Editing a nanobody against a cysteine-rich repeat protein

The target was a cysteine-rich repeat domain protein from the cyanobacterial order Pleurocapsales, and the sequence used may be one domain of it. The site spanned several helical stretches and the loops beside them.

Target sequence: MKNYLLKFIRLTTLVSVPASLFTITLNFPATAASFGACASSLIDSGITGDQAATACAAALEPKELSACVEKIKNNTAIAGEEALQACYRVRRPAELASCVTSINEQVGGEGKLMALNNCRSSLLPKRYADCVTGLTGSIPNLSGVKAMESCISAETFPPVLFPGQSN

The binder began as this 118-residue nanobody: QVQLVESGGGLVQPGGSLRLSCVASGFTYDFRYENWFRQAPGKEREFVAGVYFETGKAYYADSVKGRFTVSRDDAKNTVYLQMNSLKPEDTGVYYCKRVLYYSIGKLWGQGTQVTVSS

Co-folded model of the target and the binder:
Amino acid sequence: MKNYLLKFIRLTTLVSVPASLFTITLNFPATAASFGACASSLIDSGITGDQAATACAAALEPKELSACVEKIKNNTAIAGEEALQACYRVRRPAELASCVTSINEQVGGEGKLMALNNCRSSLLPKRYADCVTGLTGSIPNLSGVKAMESCISAETFPPVLFPGQSN
Amino acid sequence: QVQLVESGGGLVQPGGSLRLSCVASGFTYDFRYENWFRQAPGKEREFVAGVYFETGKAYYADSVKGRFTVSRDDAKNTVYLQMNSLKPEDTGVYYCKRVLYYSIGKLWGQGTQVTVSS
């Protein structure tokens, strides 16, 4: 059984598609759309219109800013304004957002500002988040706050491992 | 053998109230927290509220602060979400999620529908 009839039918269907419908959709300015998308996402995250305009206008990558805020706001109890302050001018917004949300998914909302601050200040946010989630996943009854304290202190010389160094 | 079951959803007018329940069957102890999430059609799932079991401290998304309250009945292995002053934007499927202390595994319920409309 030859498929020439099916190929012939499909060829005639493809030829009848008008190209003019696709041209209209491709003419929107990408730069204007990026600032608009940033502002709309921040407003949906509880940011005032004036704050959203200011933040998006100042961002080198407006969509990276709003994605960072949206991810933190949708996955944690962190207020949109606090997420905006953390995401604003941070070196790697996507890494910050992943660190904060990974910790929060494991430990819940207690110590949410500690997670935000530690993810911002850590030299290795992914390793820090893996430390917190790994310890709380393996050690019975370990609080998220204690895990976060232990993991951020391990980026220094902790007294538990270096007794007699503490003064 | 371990399940989370949400209940208490329904149709309500704007400004009305509902109380959702999340019951854990087959568990005895040692949850870290419970979170409530919601998902409207065509939207991503979003955090609503939760409670840390060790301290009883509740925490809320900005959009629901002052309107929603989390409470517990430990004898029934139940967490409640009291939803007051409901708005059309609160419409969606509400899910509970719990995490055990000594596992990275997560438990999800199947969800309960909340519809706020005239």
């Amino acid at each position: 059984m030859k498929n020439y009839l099916l190929k012939f039918i499909r060829l005639t269907t493809l030829v009848s598609v008008p190209a003019s419908l696709f041209t209209i959709t491709l003419n929107f300015p990408a730069t204007a759309a990026s600032f608009g998308a940033c502002a709309s996402s921040l407003i949906d995250s509880g940011i005032t219109g004036d704050q959203a305009a200011t933040a998006c206008a100042a961002a080198l990558e407006p969509k990276e800013l709003s994605a960072c805020v949206e991810k933190i706001k949708n996955n944690t109890a962190i207020a949109g304004e606090e997420a905006l302050q953390a995401c604003y001018r941070v070196r790697r917004p996507a890494e910050l957002a992943s660190c904060v949300t990974s910790i929060n998914e494991q430990v819940g909302g207690e110590g949410k500002l500690m997670a935000l601050n530690n993810c911002r200040s850590s030299l290795l946010p992914k390793r820090y988040a893996d430390c917190v989630t790994g310890l709380t996943g393996s050690i019975p009854n370990l609080s998220g706050v204690k895990a976060m304290e232990s993991c951020i202190s391990a980026e220094t010389f902790p007294p538990v491992l270096f007794p007699g160094q503490s003064n | 053998q371990v399940q989370l079951v949400e209940s208490g959803g329904g149709l309500v007018q704007p400004g009305g109230s509902l109380r959702l329940s999340c019951v854990a069957s087959g568990f005895t102890y040692d949850f870290r927290y419970e979170n409530w999430f919601r998902q409207a059609p065509g939207k991503e799932r979003e955090f609503v509220a939760g409670v840390y079991f060790e301290t009883g401290k509740a925490y809320y998304a900005d959009s629901v602060k002052g309107r929603f309250t989390v409470s517990r009945d430990d004898a029934k292995n139940t967490v409640y979400l009291q939803m007051n002053s409901l708005k059309p934007e609160d419409t969606g499927v509400y899910y509970c999620k719990r995490v055990l202390y000594y596992s990275i595994g997560k438990l999800w319920g199947q969800g309960t529908q909340v519809t706020v409309s005239s």

All structures and outcomes here were computed predictions, and none was confirmed by experiment. Residues are numbered sequentially along each chain, without an antibody numbering scheme. Each mutant was made from, and compared with, the best design so far, called the reference.

The first mutant combined Tyr52→Trp and Tyr59→Phe in the binder's CDR2 loop, and predicted binding weakened greatly. Tyr52 had rested against target Glu110, while Tyr59 had touched target Ala77 and Gly109 and hydrogen-bonded to the Gly109 backbone. The mutant could not be placed reliably on the target. The bulkier ring or the missing hydroxyl could have been responsible.

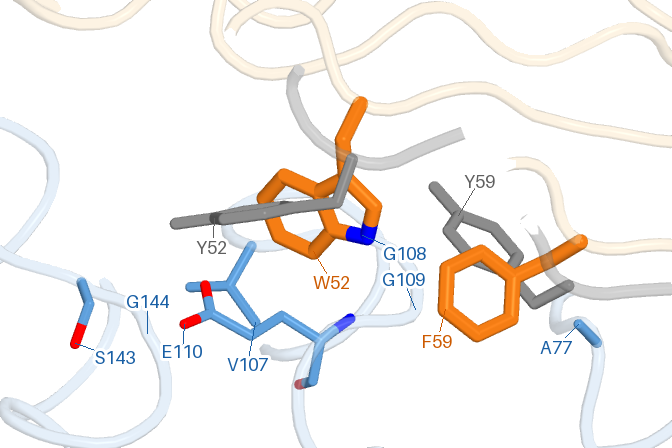
Tyr52→Trp and Tyr59→Phe near target Ala77, Gly109 and Glu110, with old side chains gray, new ones orange and target residues blue. Only one of the repeated predictions is pictured each time, with dashes for its possible hydrogen bonds; only those that persist from model to model count as bonds in the text.

Tyr59→Asn was evaluated with Lys106→Phe in CDR3, and the prediction was unfavorable. The edits removed the ring lying against target Ala77 and a positive charge beside target Glu105. With no dependable bound structure, their effects could not be separated.

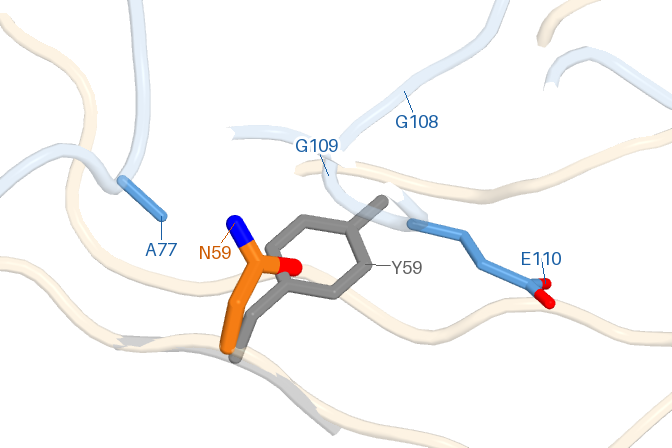
Tyr59→Asn laid onto the reference pose, beside target Ala77 and Gly108 to Glu110.

With Tyr59→Phe and Lys97→Ala in place, the binder was expected to bind worse. Lys97, in CDR3, had formed a salt bridge with target Glu105, which alanine cannot do, and phenylalanine again lacked the hydroxyl. Either loss may have mattered, but the mutant's placement was uncertain.

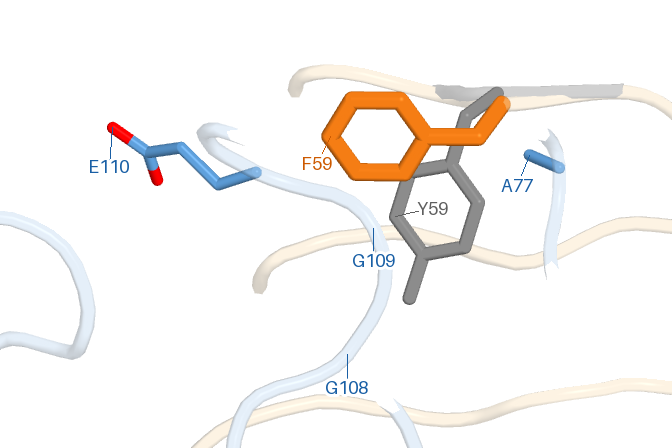
Tyr59→Phe laid onto the reference pose, near target Ala77 and Gly109.

Following Arg32→His and Lys97→His, the complex showed severely impaired predicted binding. Arg32, in CDR1, had leaned on target Val107 and Thr136 and hydrogen-bonded to the backbone of Thr136 and Leu142. Histidine is shorter than either original residue and mostly neutral, so it probably replaced them poorly, though no trustworthy pose emerged to show this.

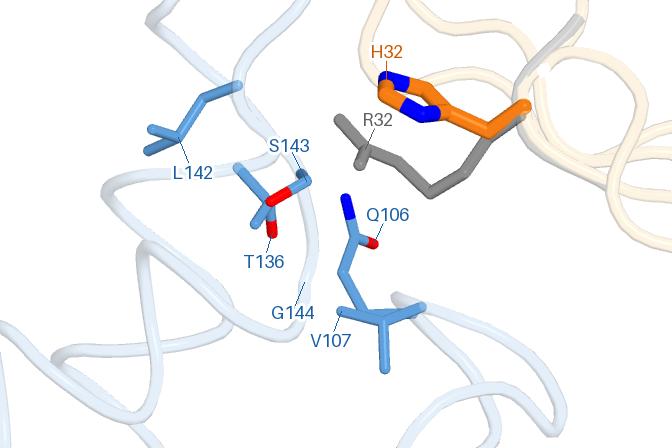
Arg32→His laid onto the reference pose, among target Val107, Thr136 and Leu142.

In the model, Arg32→Pro with Tyr101→Arg appeared to leave the binder worse at binding. Proline could not donate Arg32's hydrogen bonds, and the CDR3 edit removed a ring that had rested on target Asn141. The new contacts could not be read with confidence, and the starting design remained the reference.

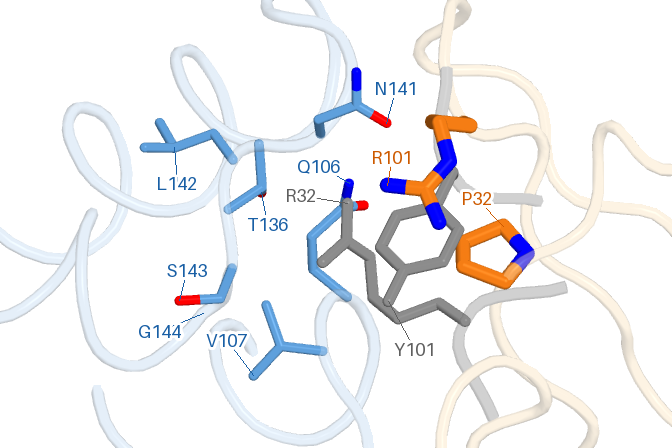
Arg32→Pro and Tyr101→Arg with target Val107, Thr136, Asn141 and Leu142.

The next mutant carried Ile104→Met and Lys106→His in CDR3, and predicted binding was essentially unchanged. Ile104 had only grazed target Gln106 and Gly137, and methionine similarly brushed Gln106 and Thr133. Histidine stayed against target Glu105, while binder Arg32 stopped leaning on target Thr136. Similar contacts at the edited positions may explain the tie, and neither edit was kept.

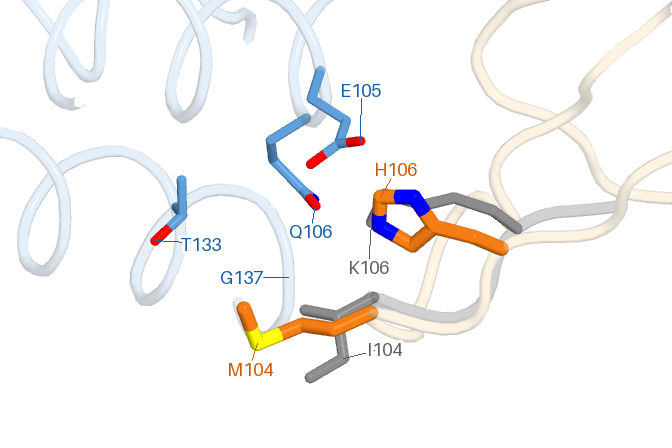
Lys106→His and Ile104→Met near target Glu105, Gln106, Thr133 and Gly137.

Tyr29→Pro and Ile104→Arg were evaluated together, and the predicted effect was favorable. Position 29, in CDR1, had no lasting contact with the target before or after, and Arg104 only skimmed target Gln106 and Thr133. Elsewhere, binder Tyr52 gained a hydrogen bond to the target's Gly109 backbone as Tyr59 lost its own, and binder Asp62 left target Ala79. These contacts did not clearly explain the gain. The mutant became the reference.

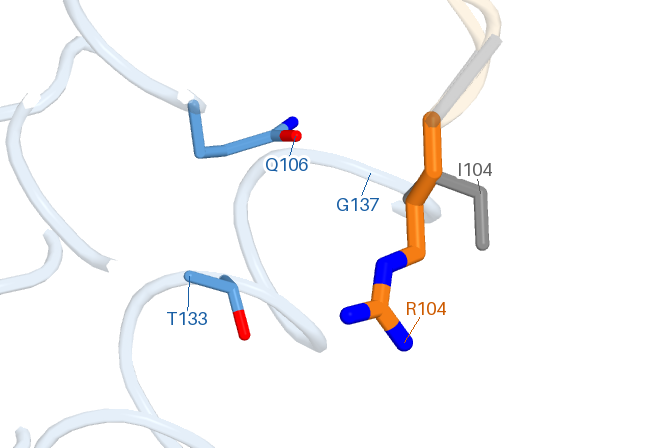
Ile104→Arg beside target Gln106, Thr133 and Gly137.

With Tyr52→Arg and Tyr102→Arg added, the binder was predicted to bind better. Tyr52 had lain along target Gly108, Gly109 and Glu110, hydrogen-bonding to their backbone, whereas Arg52 simply rested on Glu110. In CDR3, Tyr102 had sat against target Pro140, and Arg102 made only glancing contact with Pro140 and Gly137. Binder Tyr59 traded its contact with target Gly109 for a hydrogen bond to the Gly108 backbone. Positive charge near the acidic Glu110 may have helped, but neither edit was tested alone. Both were carried forward.

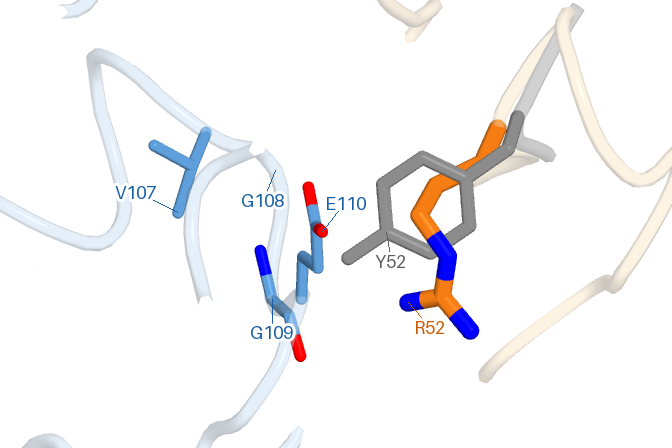
Tyr52→Arg against target Val107 to Glu110.

Following Tyr33→Asn in CDR1, the complex showed greatly improved predicted binding. The tyrosine had covered target Glu105, Val107 and Gly108 and hydrogen-bonded to the Glu105 backbone. Asparagine kept the Gly108 contact and bonded to the backbone of both Glu105 and Gln106. Binder Arg52 now touched target Gly108 and bonded to its backbone, and binder Val99 met target Glu105, although Tyr101 no longer rested on target Asn141. A small amide probably suited this exposed backbone better and let its neighbors settle closer. This mutant became the reference.

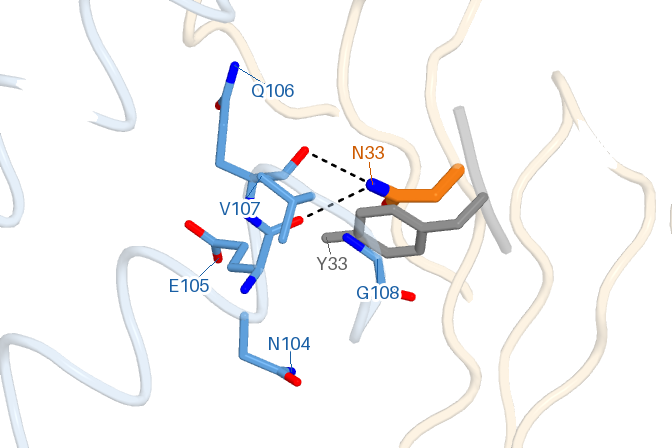
Tyr33→Asn alongside target Asn104 to Gly108.

In the model, Arg104→Gln with Lys106→Asn appeared to weaken binding. In the current reference, Arg104 formed a salt bridge with target Asp130 and a hydrogen bond with Thr133, whereas glutamine held no consistent contact. Binder Lys106's salt bridge with target Glu105 gave way to a hydrogen bond from asparagine. Binder Tyr101 also lost its hydrogen bonds to target Asn141, while Arg102 gained a backbone bond to target Gly137. Losing charge pairs was the likely cost, and the edits were dropped.

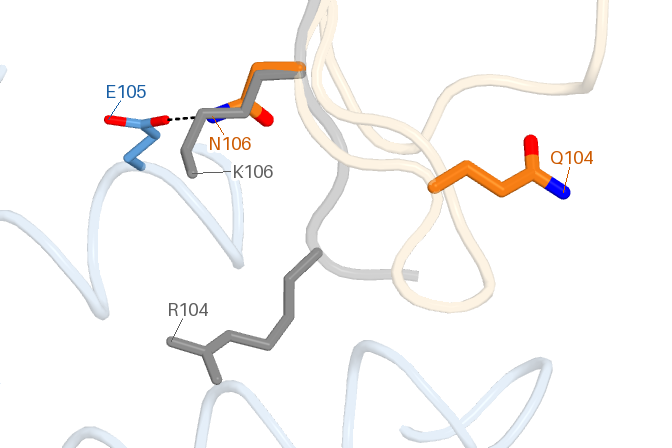
Arg104→Gln and Lys106→Asn with target Glu105, the old binder laid onto the new pose.

Arg32→Pro was then tried alone, and predicted binding fell sharply. Arginine had hydrogen-bonded to the backbone of target Gln106 and Thr136, while proline scarcely reached Gln106. Binder Asn33 and Arg52 both lost hold of target Gly108. Arg52 shifted to target Gln106 and Val107, and binder Glu46 paired with target Lys73, without making up the loss. Besides removing hydrogen bond donors, proline may have distorted CDR1.

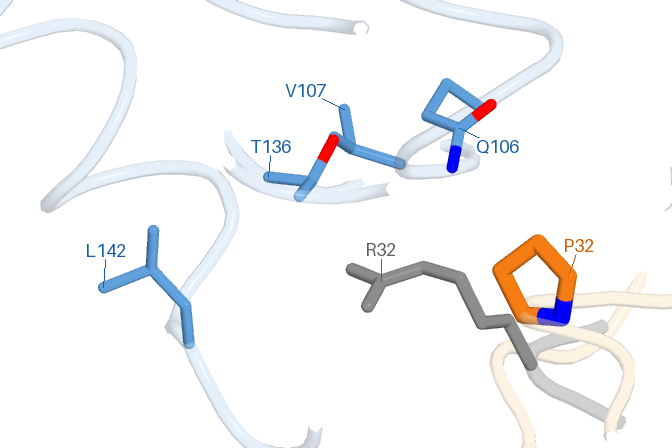
Arg32→Pro among target Gln106, Val107, Thr136 and Leu142.

Arg52→Leu and Arg104→Phe were evaluated as a pair, and the prediction was strongly unfavorable. Leucine touched target Val107 in place of Gly108 and Glu110. Phenylalanine stayed against target Thr133 but lost the hydrogen bond to it and the Asp130 salt bridge, and binder Tyr101 lost a bond to target Asn141. Hydrophobic contact seemed a poor substitute on these polar patches, though each edit's share was unknown.

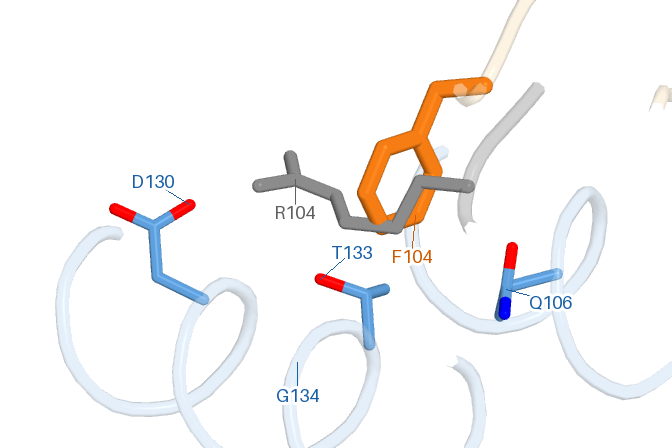
Arg104→Phe near target Gln106, Asp130, Thr133 and Gly134.

With Asn33→Leu and Ser103→Gln in place, the binder was expected to bind much worse. Leucine lay against target Val107 without asparagine's bonds to the backbone. Ser103, in CDR3, had used its own backbone to bond with target Gln106 and the Gly137 backbone, while glutamine merely brushed Gly137. Binder Arg32, Arg52 and Val99 lost contacts too, suggesting that one or both edits disturbed the wider fit.

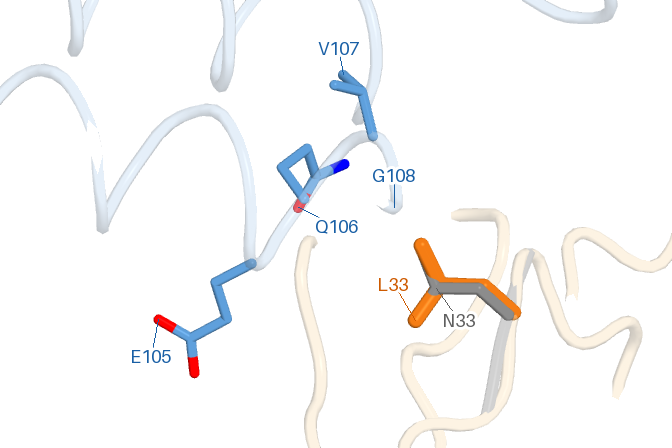
Asn33→Leu beside target Glu105 to Gly108.

Following Arg52→Lys, the complex showed impaired predicted binding. Lysine formed a salt bridge with target Glu110 and bonded to the Val107 backbone, and binder Tyr59 regained target Gly109, but arginine's hold on Gly108 was gone. Since the charge was preserved, arginine's longer reach and flat, hydrogen-bonding tip probably mattered here.

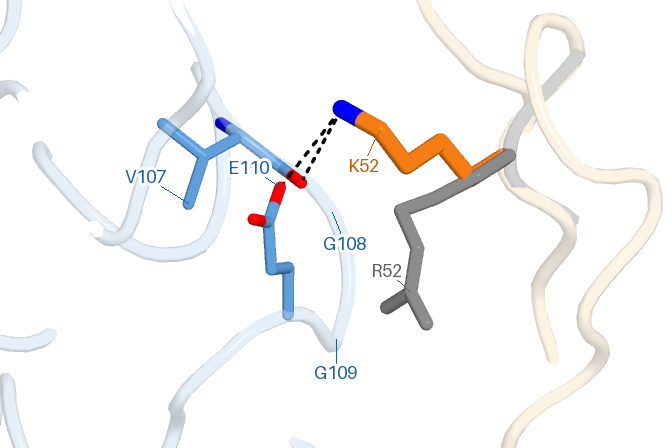
Arg52→Lys against target Val107 to Glu110.

In the model, Arg102→Lys appeared to leave binding no better or worse. Both side chains rested on target Pro140, and binder Glu46 gained a salt bridge with target Lys73 to no evident benefit. Either long, basic residue seemed acceptable, and the reference stayed as it was.

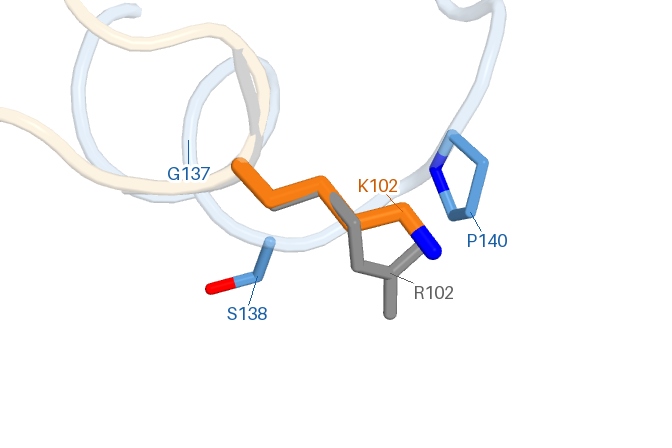
Arg102→Lys near target Gly137, Ser138 and Pro140.

The best design overall carried Tyr29→Pro, Tyr33→Asn, Tyr52→Arg, Tyr102→Arg and Ile104→Arg. It was predicted to bind far better than the start, and its interface was modelled with confidence.

Final sequence: QVQLVESGGGLVQPGGSLRLSCVASGFTPDFRNENWFRQAPGKEREFVAGVRFETGKAYYADSVKGRFTVSRDDAKNTVYLQMNSLKPEDTGVYYCKRVLYRSRGKLWGQGTQVTVSS

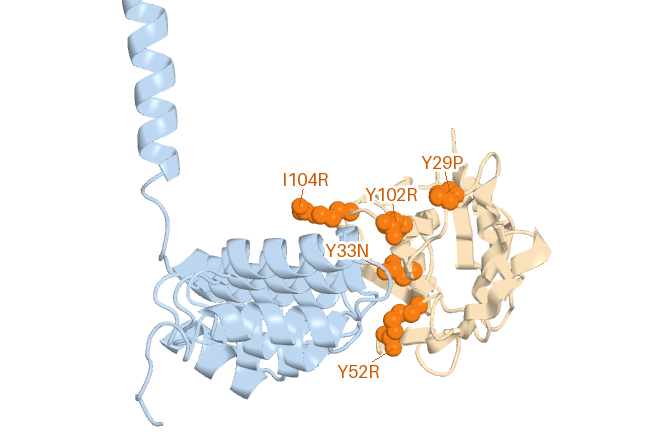
The whole final complex, with the target pale blue, the binder pale orange and side chains that differ from the start as orange spheres.

Against this target, the predictions favored a binder that hydrogen-bonded to exposed backbone and met acidic residues with positive charge. Single edits gave the clearest evidence: asparagine at binder position 33 for the backbone of target Glu105 and Gln106, arginine at 32 for that of target Gln106 and Thr136, and arginine over lysine at 52 for target Gly108.

Paired edits gave looser support to binder Arg104 facing target Asp130, to binder Lys97 and Lys106 around target Glu105, and to keeping binder Tyr59 and Ser103. Position 102 accepted arginine or lysine. The binder's framework residues Glu46 and Phe47 lay along target Asn74 to Ala77 but were never varied. The predictions disfavored proline at 32, along with combinations that put hydrophobic side chains in place of the polar ones at 33, 52 or 104, or removed the charges at 104 and 106 together.